Researcher: The target is an HPr domain-containing protein from Desulfobulbus sp.: MSVESLECRVNNPKGIHCRVATRIAEIVSSHDSQVQIAGSEKSADCASILDILSLALTRNSRVVFTADGRDAAVVLDALQSLLAKTEDP

The starting binder is a nanobody: EVQLVESGGGLVQPGGSLRLSCTTSTSVSSLIVVGWYRQAPGKQRELVASIFGSGSTDYADSMKGRFTISRDNARNTVFLEMNNLTTEDTAVYYCNAQYYFRGRPIQSYWGQGTQVTVSS

In silico complex, binder last:
């Protein structure tokens, strides 16, 4: 078990809107780690689409994912790839 | 348990400078992000600047390049240097820090705030 963190920027022009939040939750649900996302003031459990949306993260927001579990590095890599894209998933 | 203490506020003339400090009781090893926020009377609290555990920084667009956030890890202190202040910068300034502790949700802590007043 390991704990890892990864800093990302939100590249989607619409920020982390419903489609992106859904994809984050889907990625996390297919892995064996607990993942949280932190903006400047607030954080959310990445298993909850509604909690992710409540962060109101916009384009160019800097965020930190923290993953605790057996595949922490793998899930963080997938999330980084997702947030790097400018197109909706 | 993390405690945050802000200091360095006060009365300053327009064009002046202040340096605010936010000292934390916990080392930076579990630190995710520290943000400086301000709230003027009758307005919503707004982000001024953030510094992340990696050392990366972000600034609100409205700060006009006049503010600098920095960190001294040895003293567990985050600074906000404010230059060329105007009356529009008058507000209570707060620091907020988010920490990760294994087995817990990310924990968020606020200081009590320090008053900055820019007046001739």

Where does it sit?

Modeller: On the target's strands and the loop containing Ser40 and Glu41. CDR2 faces target Glu7, Arg9, Arg62 and Val64, CDR3 reaches from that loop to target Val3 and Asp68, and the framework meets target Glu41. Numbering is sequential along each chain, without an antibody scheme. Structures and outcomes alike are computed, not measured, and could be mistaken.

Researcher: Each trial mutates the best binder so far, the parent sequence. Is binding lost with Gln98→Pro + Gly103→Ala?

Modeller: Yes, predicted binding declines sharply. In CDR3, Gln98 hydrogen-bonds to the backbone of target Gly39 and Ser40, while Gly103 only grazes target Asp68. The variant has no reliable pose. Proline cannot make those bonds, a plausible cause, though either mutation could contribute.

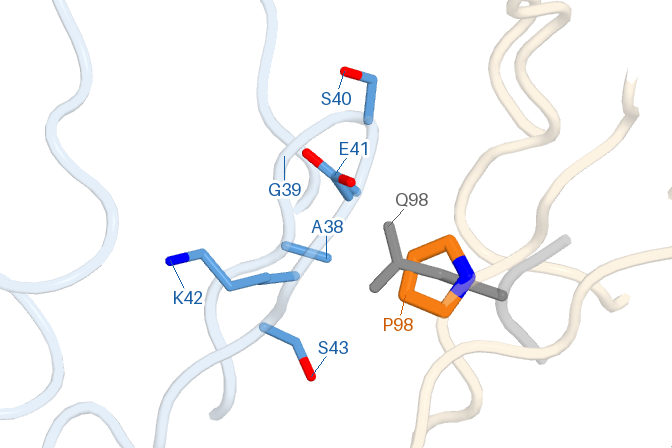
Gln98→Pro beside target residues Ala38 to Ser43, with the old side chain gray, the new one orange and the target's residues blue. Each close-up shows one of several predicted models, with close polar atoms joined by dashes; some don't hold up in repeat predictions, and the text doesn't count them.

Researcher: Characterise the effect of Phe52→Tyr + Asp58→Asn on binding.

Modeller: Very unfavourable in the prediction. In CDR2, Phe52 rests against target Glu7, Arg62 and Val64, and Asp58 forms salt bridges with target Arg9 and Arg62. The variant cannot be placed confidently, perhaps because it removes a negative charge facing two arginines.

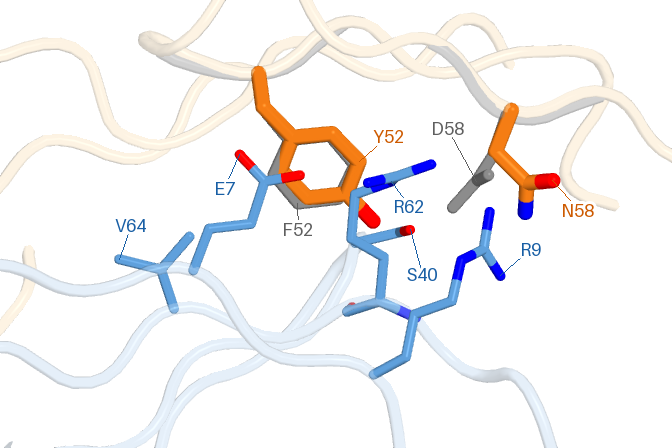
Phe52→Tyr + Asp58→Asn overlaid on the parent pose, near target Glu7, Arg9, Arg62 and Val64.

Researcher: If Ser50→Asn + Ser54→Thr were made, would binding suffer?

Modeller: Yes, predicted binding would suffer badly. Ser50 brushes target Ser40, and Ser54 hydrogen-bonds to target Glu7. Both CDR2 replacements are bulkier, so crowding is possible, but no dependable pose shows it.

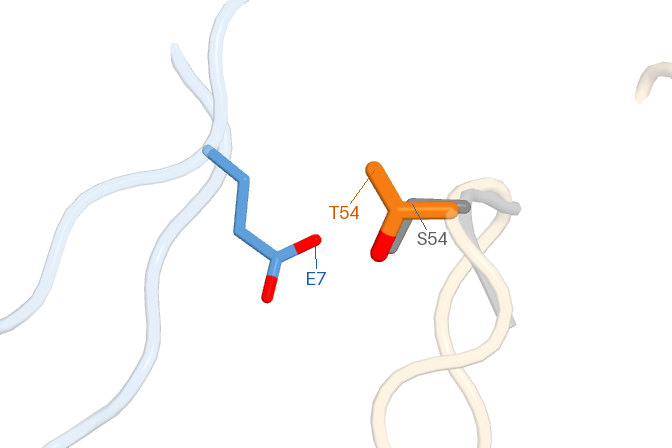
Ser54→Thr overlaid on the parent pose, beside target Glu7.

Researcher: True or false: Ile106→Ser + Ser108→Glu would cost some binding.

Modeller: True, the predicted loss is large. In CDR3, Ile106 lies against target Gln36 and Ser43, and Ser108 skims target Glu41. The new arrangement is uncertain, but serine offers less packing surface, and glutamate might repel Glu41.

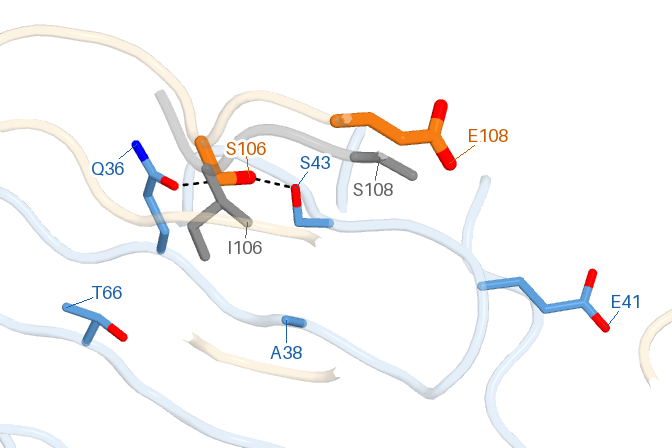
Ile106→Ser + Ser108→Glu near target Gln36, Glu41, Ser43 and Thr66.

Researcher: Would Ser56→Leu + Arg104→Lys be a gain or a loss?

Modeller: A large predicted loss. Ser56 in CDR2 hydrogen-bonds to target Glu7 and touches target Arg62, whereas leucine, with no polar group, finds no lasting contact. Position 104 in CDR3 grazes target Gln34 instead of Gln36. Asp58 also loses its salt bridge to Arg62, suggesting wider disruption.

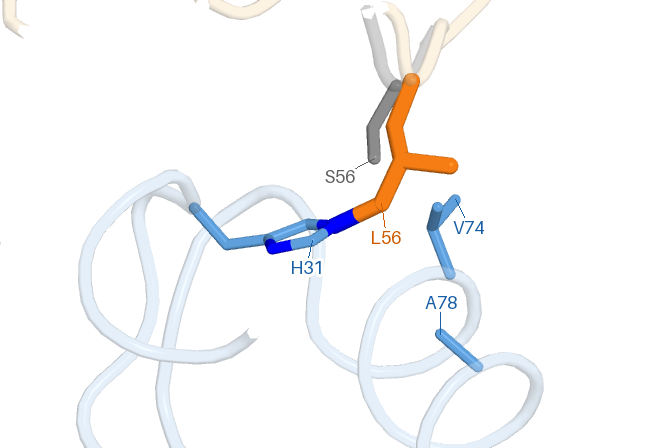
Ser56→Leu with the old binder overlaid on the new pose, near target His31, Val74 and Ala78.

Researcher: Tell me plainly whether Ser56→Asn + Tyr100→Val helps or harms.

Modeller: It helps predicted binding, and both mutations enter the parent sequence. Asn56 keeps serine's contacts with target Glu7 and Arg62. In CDR3, Val100 still packs against target Val3 and Thr66 but drops tyrosine's hydrogen bond to target Asp68, while Arg102 shifts from target Val3 to Met1. A compact hydrophobic side chain apparently suffices at 100, although these contacts do not clearly explain the gain.

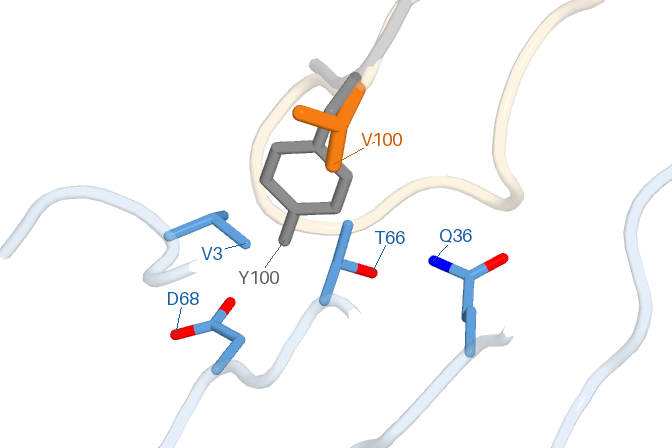
Tyr100→Val among target Val3, Gln36, Thr66 and Asp68.

Researcher: Is binding lost with Asp58→Glu + Ser108→Arg?

Modeller: No, predicted binding is roughly preserved, and the parent sequence stays. The longer Glu58 trades both salt bridges for hydrogen bonds to target Ser40 and the backbone of target Arg62. Arg108 bonds to target Glu41's backbone, as Ser108 now does. Framework Tyr37 and Arg45 lose polar contacts with that loop while Leu47 and Ser50 gain contacts there, so the changes may cancel.

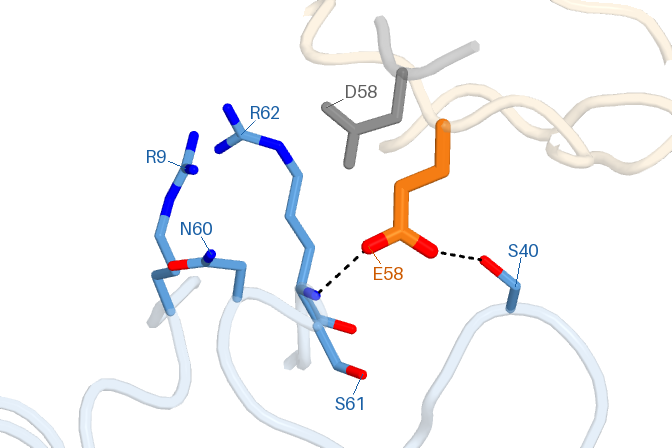
Asp58→Glu near target Arg9, Ser40 and Arg62.

Researcher: Characterise the effect of Thr57→Ile + Ile106→Ser.

Modeller: Unfavourable: modelled binding suffers. Position 57 in CDR2 hardly reaches target Arg62 either way. Ser106 keeps the backbone hydrogen bond to target Gln36 and adds another through its side chain, but loses isoleucine's packing. Arg104's bond to Gln36 and Arg102's salt bridge to target Asp68 also go. Both variants carrying Ser106 fare poorly, suggesting that hydrophobic bulk matters here.

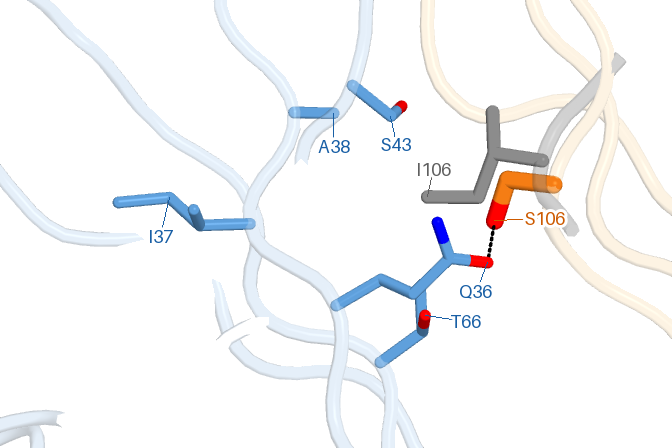
Ile106→Ser near target Gln36, Ser43 and Thr66.

Researcher: If Phe52→Met + Arg102→Lys were made, would binding suffer?

Modeller: Yes, severely, by the prediction. Met52 retains target Glu7 but lets go of target Arg62 and Val64. In CDR3, Arg102 holds target Met1 and Asp68, whereas lysine merely brushes Met1. The binder shifts, and Asp58's salt bridge to Arg62 breaks. A flexible chain at 52 may brace CDR2 less well than a ring.

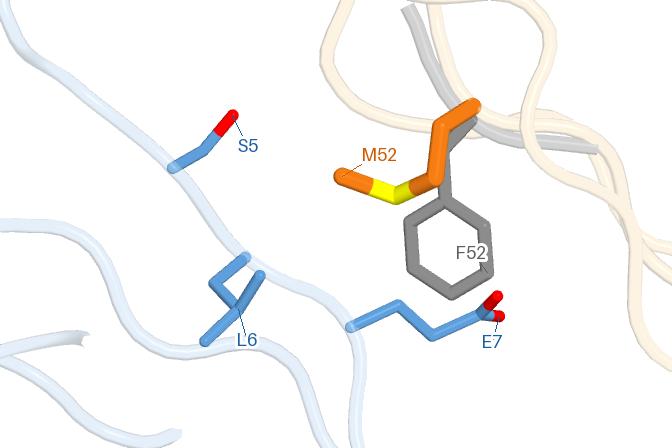
Phe52→Met with the old binder overlaid on the new pose, near target Ser5, Leu6 and Glu7.

Researcher: True or false: Ser54→Tyr + Ser108→Lys would cost some binding.

Modeller: True, much predicted binding is lost. Ser54 hydrogen-bonds to target Glu7 and Ser108 to target Glu41's backbone; the variant has no convincing placement. Since a long, positive arginine is tolerated at 108 in another pairing, the bulky tyrosine is the likelier cause.

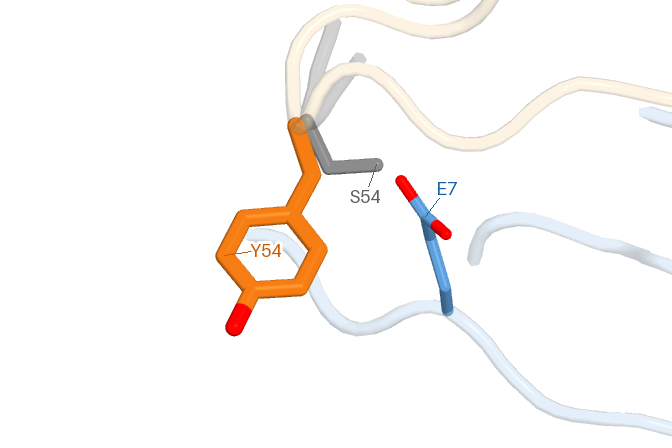
Ser54→Tyr overlaid on the parent pose, beside target Glu7.

Researcher: Would Phe52→Pro + Gln98→Gly be a gain or a loss?

Modeller: A heavy loss is predicted. The pair removes both the ring covering target Val64 and the amide bonding to the backbone of target Gly39 and Ser40. No trustworthy pose emerges, and their effects cannot be separated.

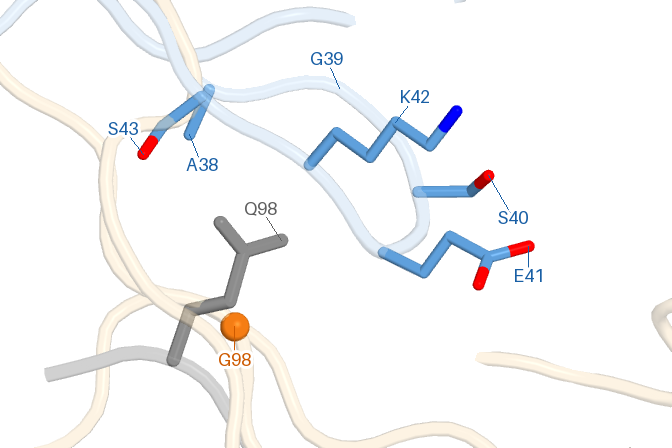
Gln98→Gly overlaid on the parent pose, beside target Ala38 to Ser43.

Researcher: Tell me plainly whether Phe52→Leu + Ser54→Asp helps or harms.

Modeller: It greatly harms predicted binding. Both original residues contact target Glu7. Leucine lacks the ring's flat face, and aspartate puts a negative charge beside that glutamate. Repulsion is plausible, though the variant's pose is unresolved.

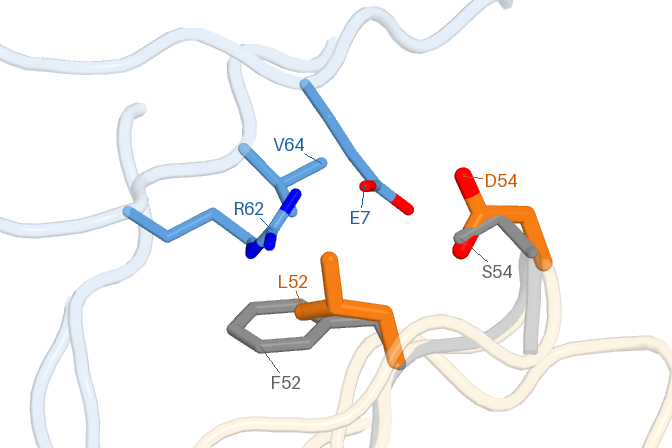
Phe52→Leu + Ser54→Asp overlaid on the parent pose, near target Glu7, Arg62 and Val64.

Researcher: Is binding lost with Phe52→Leu + Asp58→Asn?

Modeller: Yes, computed binding declines steeply. Target Arg62 has both Phe52's ring and Asp58's charge against it, and this pair removes both. That may be why no credible pose remains.

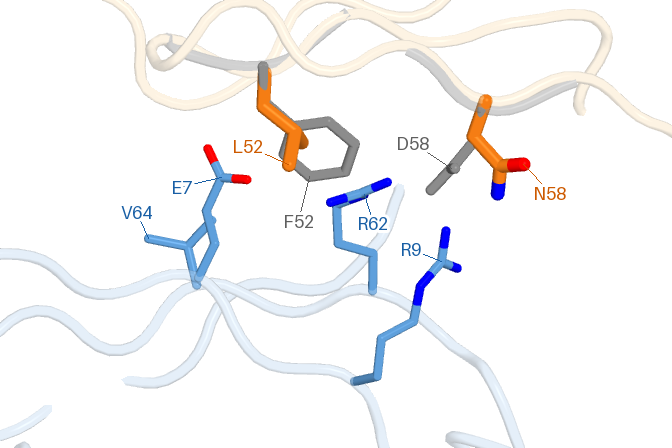
Phe52→Leu + Asp58→Asn overlaid on the parent pose, near target Glu7, Arg9, Arg62 and Val64.

Researcher: Characterise the effect of Asp58→Lys + Gln98→Arg.

Modeller: Strongly unfavourable for predicted binding. Lysine brings positive charge toward target Arg9 and Arg62, and arginine may be too long for glutamine's place beside target Gly39 and Ser40. Both are inferences, since the new contacts cannot be assigned confidently.

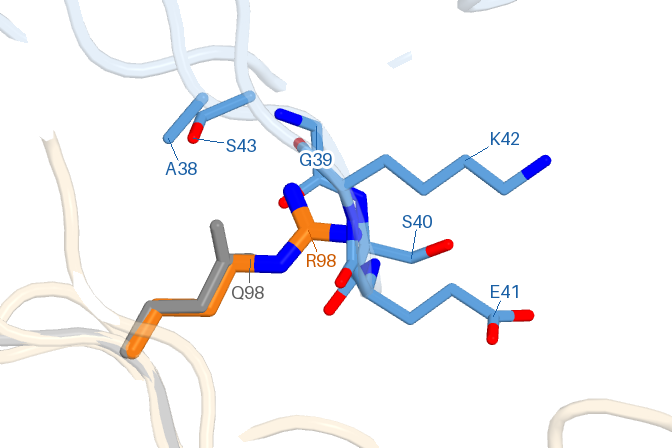
Gln98→Arg overlaid on the parent pose, beside target Ala38 to Ser43.

Researcher: If Thr57→Arg + Arg102→His were made, would binding suffer?

Modeller: No, it is expected to hold about steady, and the parent sequence is unchanged. Position 57 still only skims target Arg62. His102 gives up target Met1 and replaces the salt bridge to target Asp68 with a hydrogen bond. Gly103's backbone also bonds to Asp68, perhaps compensating.

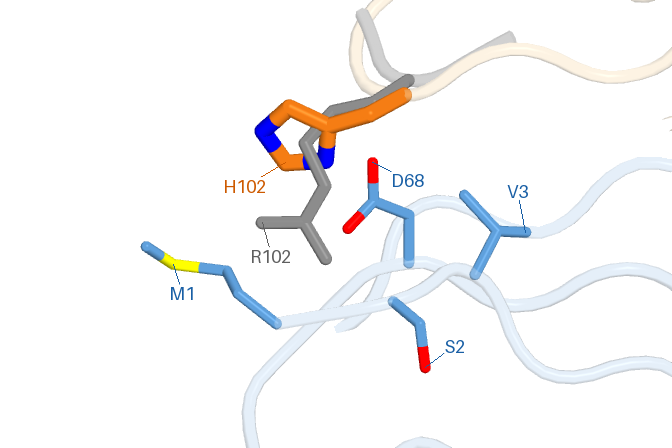
Arg102→His near target Met1, Val3 and Asp68.

Researcher: True or false: Phe52→Trp + Pro105→Gly would cost some binding.

Modeller: False; predicted binding improves, and both mutations join the parent sequence. Trp52 leaves target Glu7, keeps Arg62 and Val64, and spreads onto target Gly39, Ser40 and Val63. Position 105 in CDR3 just grazes target Gln36 before and after. Val33 gains packing against Ser40 and Gly103 bonds to target Asp68, although Arg102's salt bridge and some packing by Asp58 and Gln98 disappear. The broader ring may fill the site better, but glycine's flexibility could also contribute.

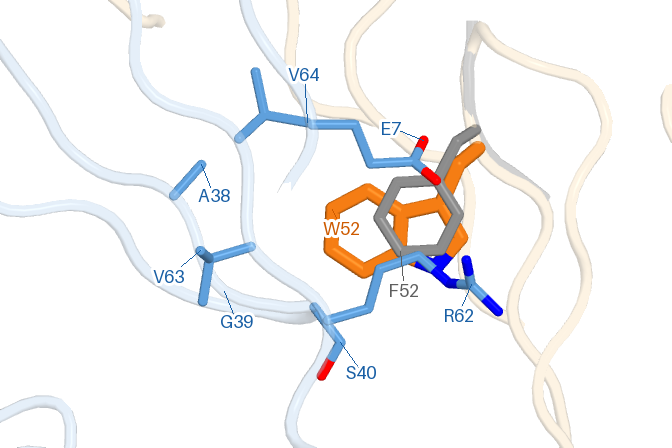
Phe52→Trp among target Gly39, Ser40, Arg62, Val63 and Val64.

Researcher: Would Ile32→Gln + Trp52→Ala be a gain or a loss?

Modeller: A major predicted loss. Ile32 in CDR1 and Trp52 both cover target Val64. Making one polar and the other tiny probably strips that hydrophobic cover, and the binder has no well-defined pose.

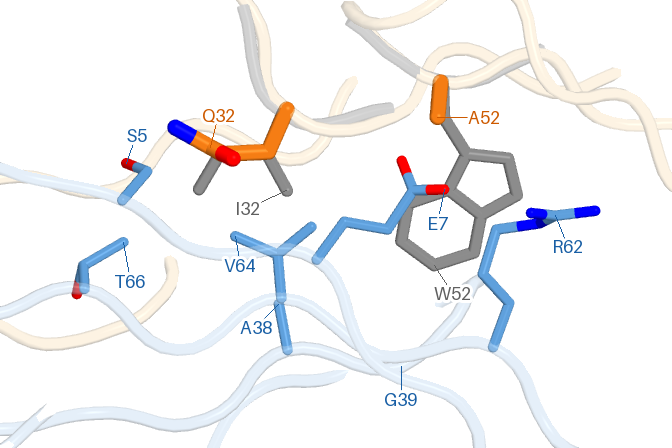
Ile32→Gln + Trp52→Ala overlaid on the parent pose, near target Gly39, Arg62, Val64 and Thr66.

Researcher: Tell me plainly whether Trp52→Tyr + Val100→Ile helps or harms.

Modeller: It harms modelled binding. Tyr52 lies against target Glu7, Arg62 and Val64 and bonds to Arg62's backbone, but misses target Gly39, Ser40 and Val63. Ile100 touches the same residues as valine. Val33's packing and Gly103's bond are lost. The added hydrogen bond may not repay the smaller ring, though isoleucine could share the blame.

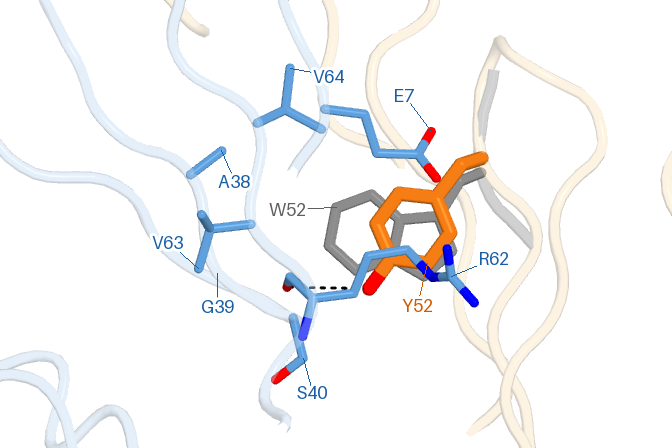
Trp52→Tyr among target Glu7, Gly39, Ser40, Arg62 and Val64.

Researcher: Which design is best overall?

Modeller: The one carrying Phe52→Trp + Ser56→Asn + Tyr100→Val + Pro105→Gly, with a confidently modelled interface and far better predicted binding than the start: EVQLVESGGGLVQPGGSLRLSCTTSTSVSSLIVVGWYRQAPGKQRELVASIWGSGNTDYADSMKGRFTISRDNARNTVFLEMNNLTTEDTAVYYCNAQYVFRGRGIQSYWGQGTQVTVSS

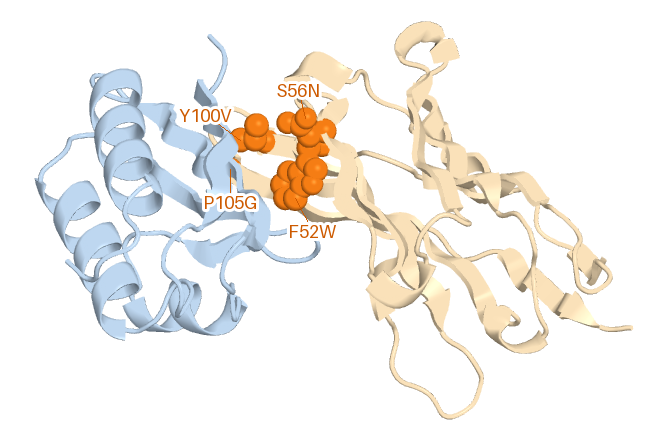
The final complex, target pale blue and binder pale orange, with side chains that differ from the start as orange spheres.

Researcher: What does this target want from a binder?

Modeller: The mutations come in pairs, so individual preferences are inferred. The predictions favour a broad aromatic at 52, preferably tryptophan, joining hydrophobic Ile32 over target Val64. They favour small hydrogen-bond donors, Ser54 and Asn56, facing target Glu7, and an acid at 58 near target Arg9 and Arg62.

In CDR3, they favour Gln98 against the backbone of target Gly39 to Glu41, compact Val100 on target Val3 and Thr66, and hydrophobic Ile106 along target Gln36, with glycine accepted at 105. Framework Tyr37, Arg45 and Trp110 surround target Glu41, though no mutation tests them. Positions 57, 102 and 108 tolerate some substitutions.

The predictions argue against non-aromatic residues at 52, bulk or negative charge at 54, leucine at 56, a neutral or positive residue at 58, replacing Gln98, and shrinking Ile106 to serine.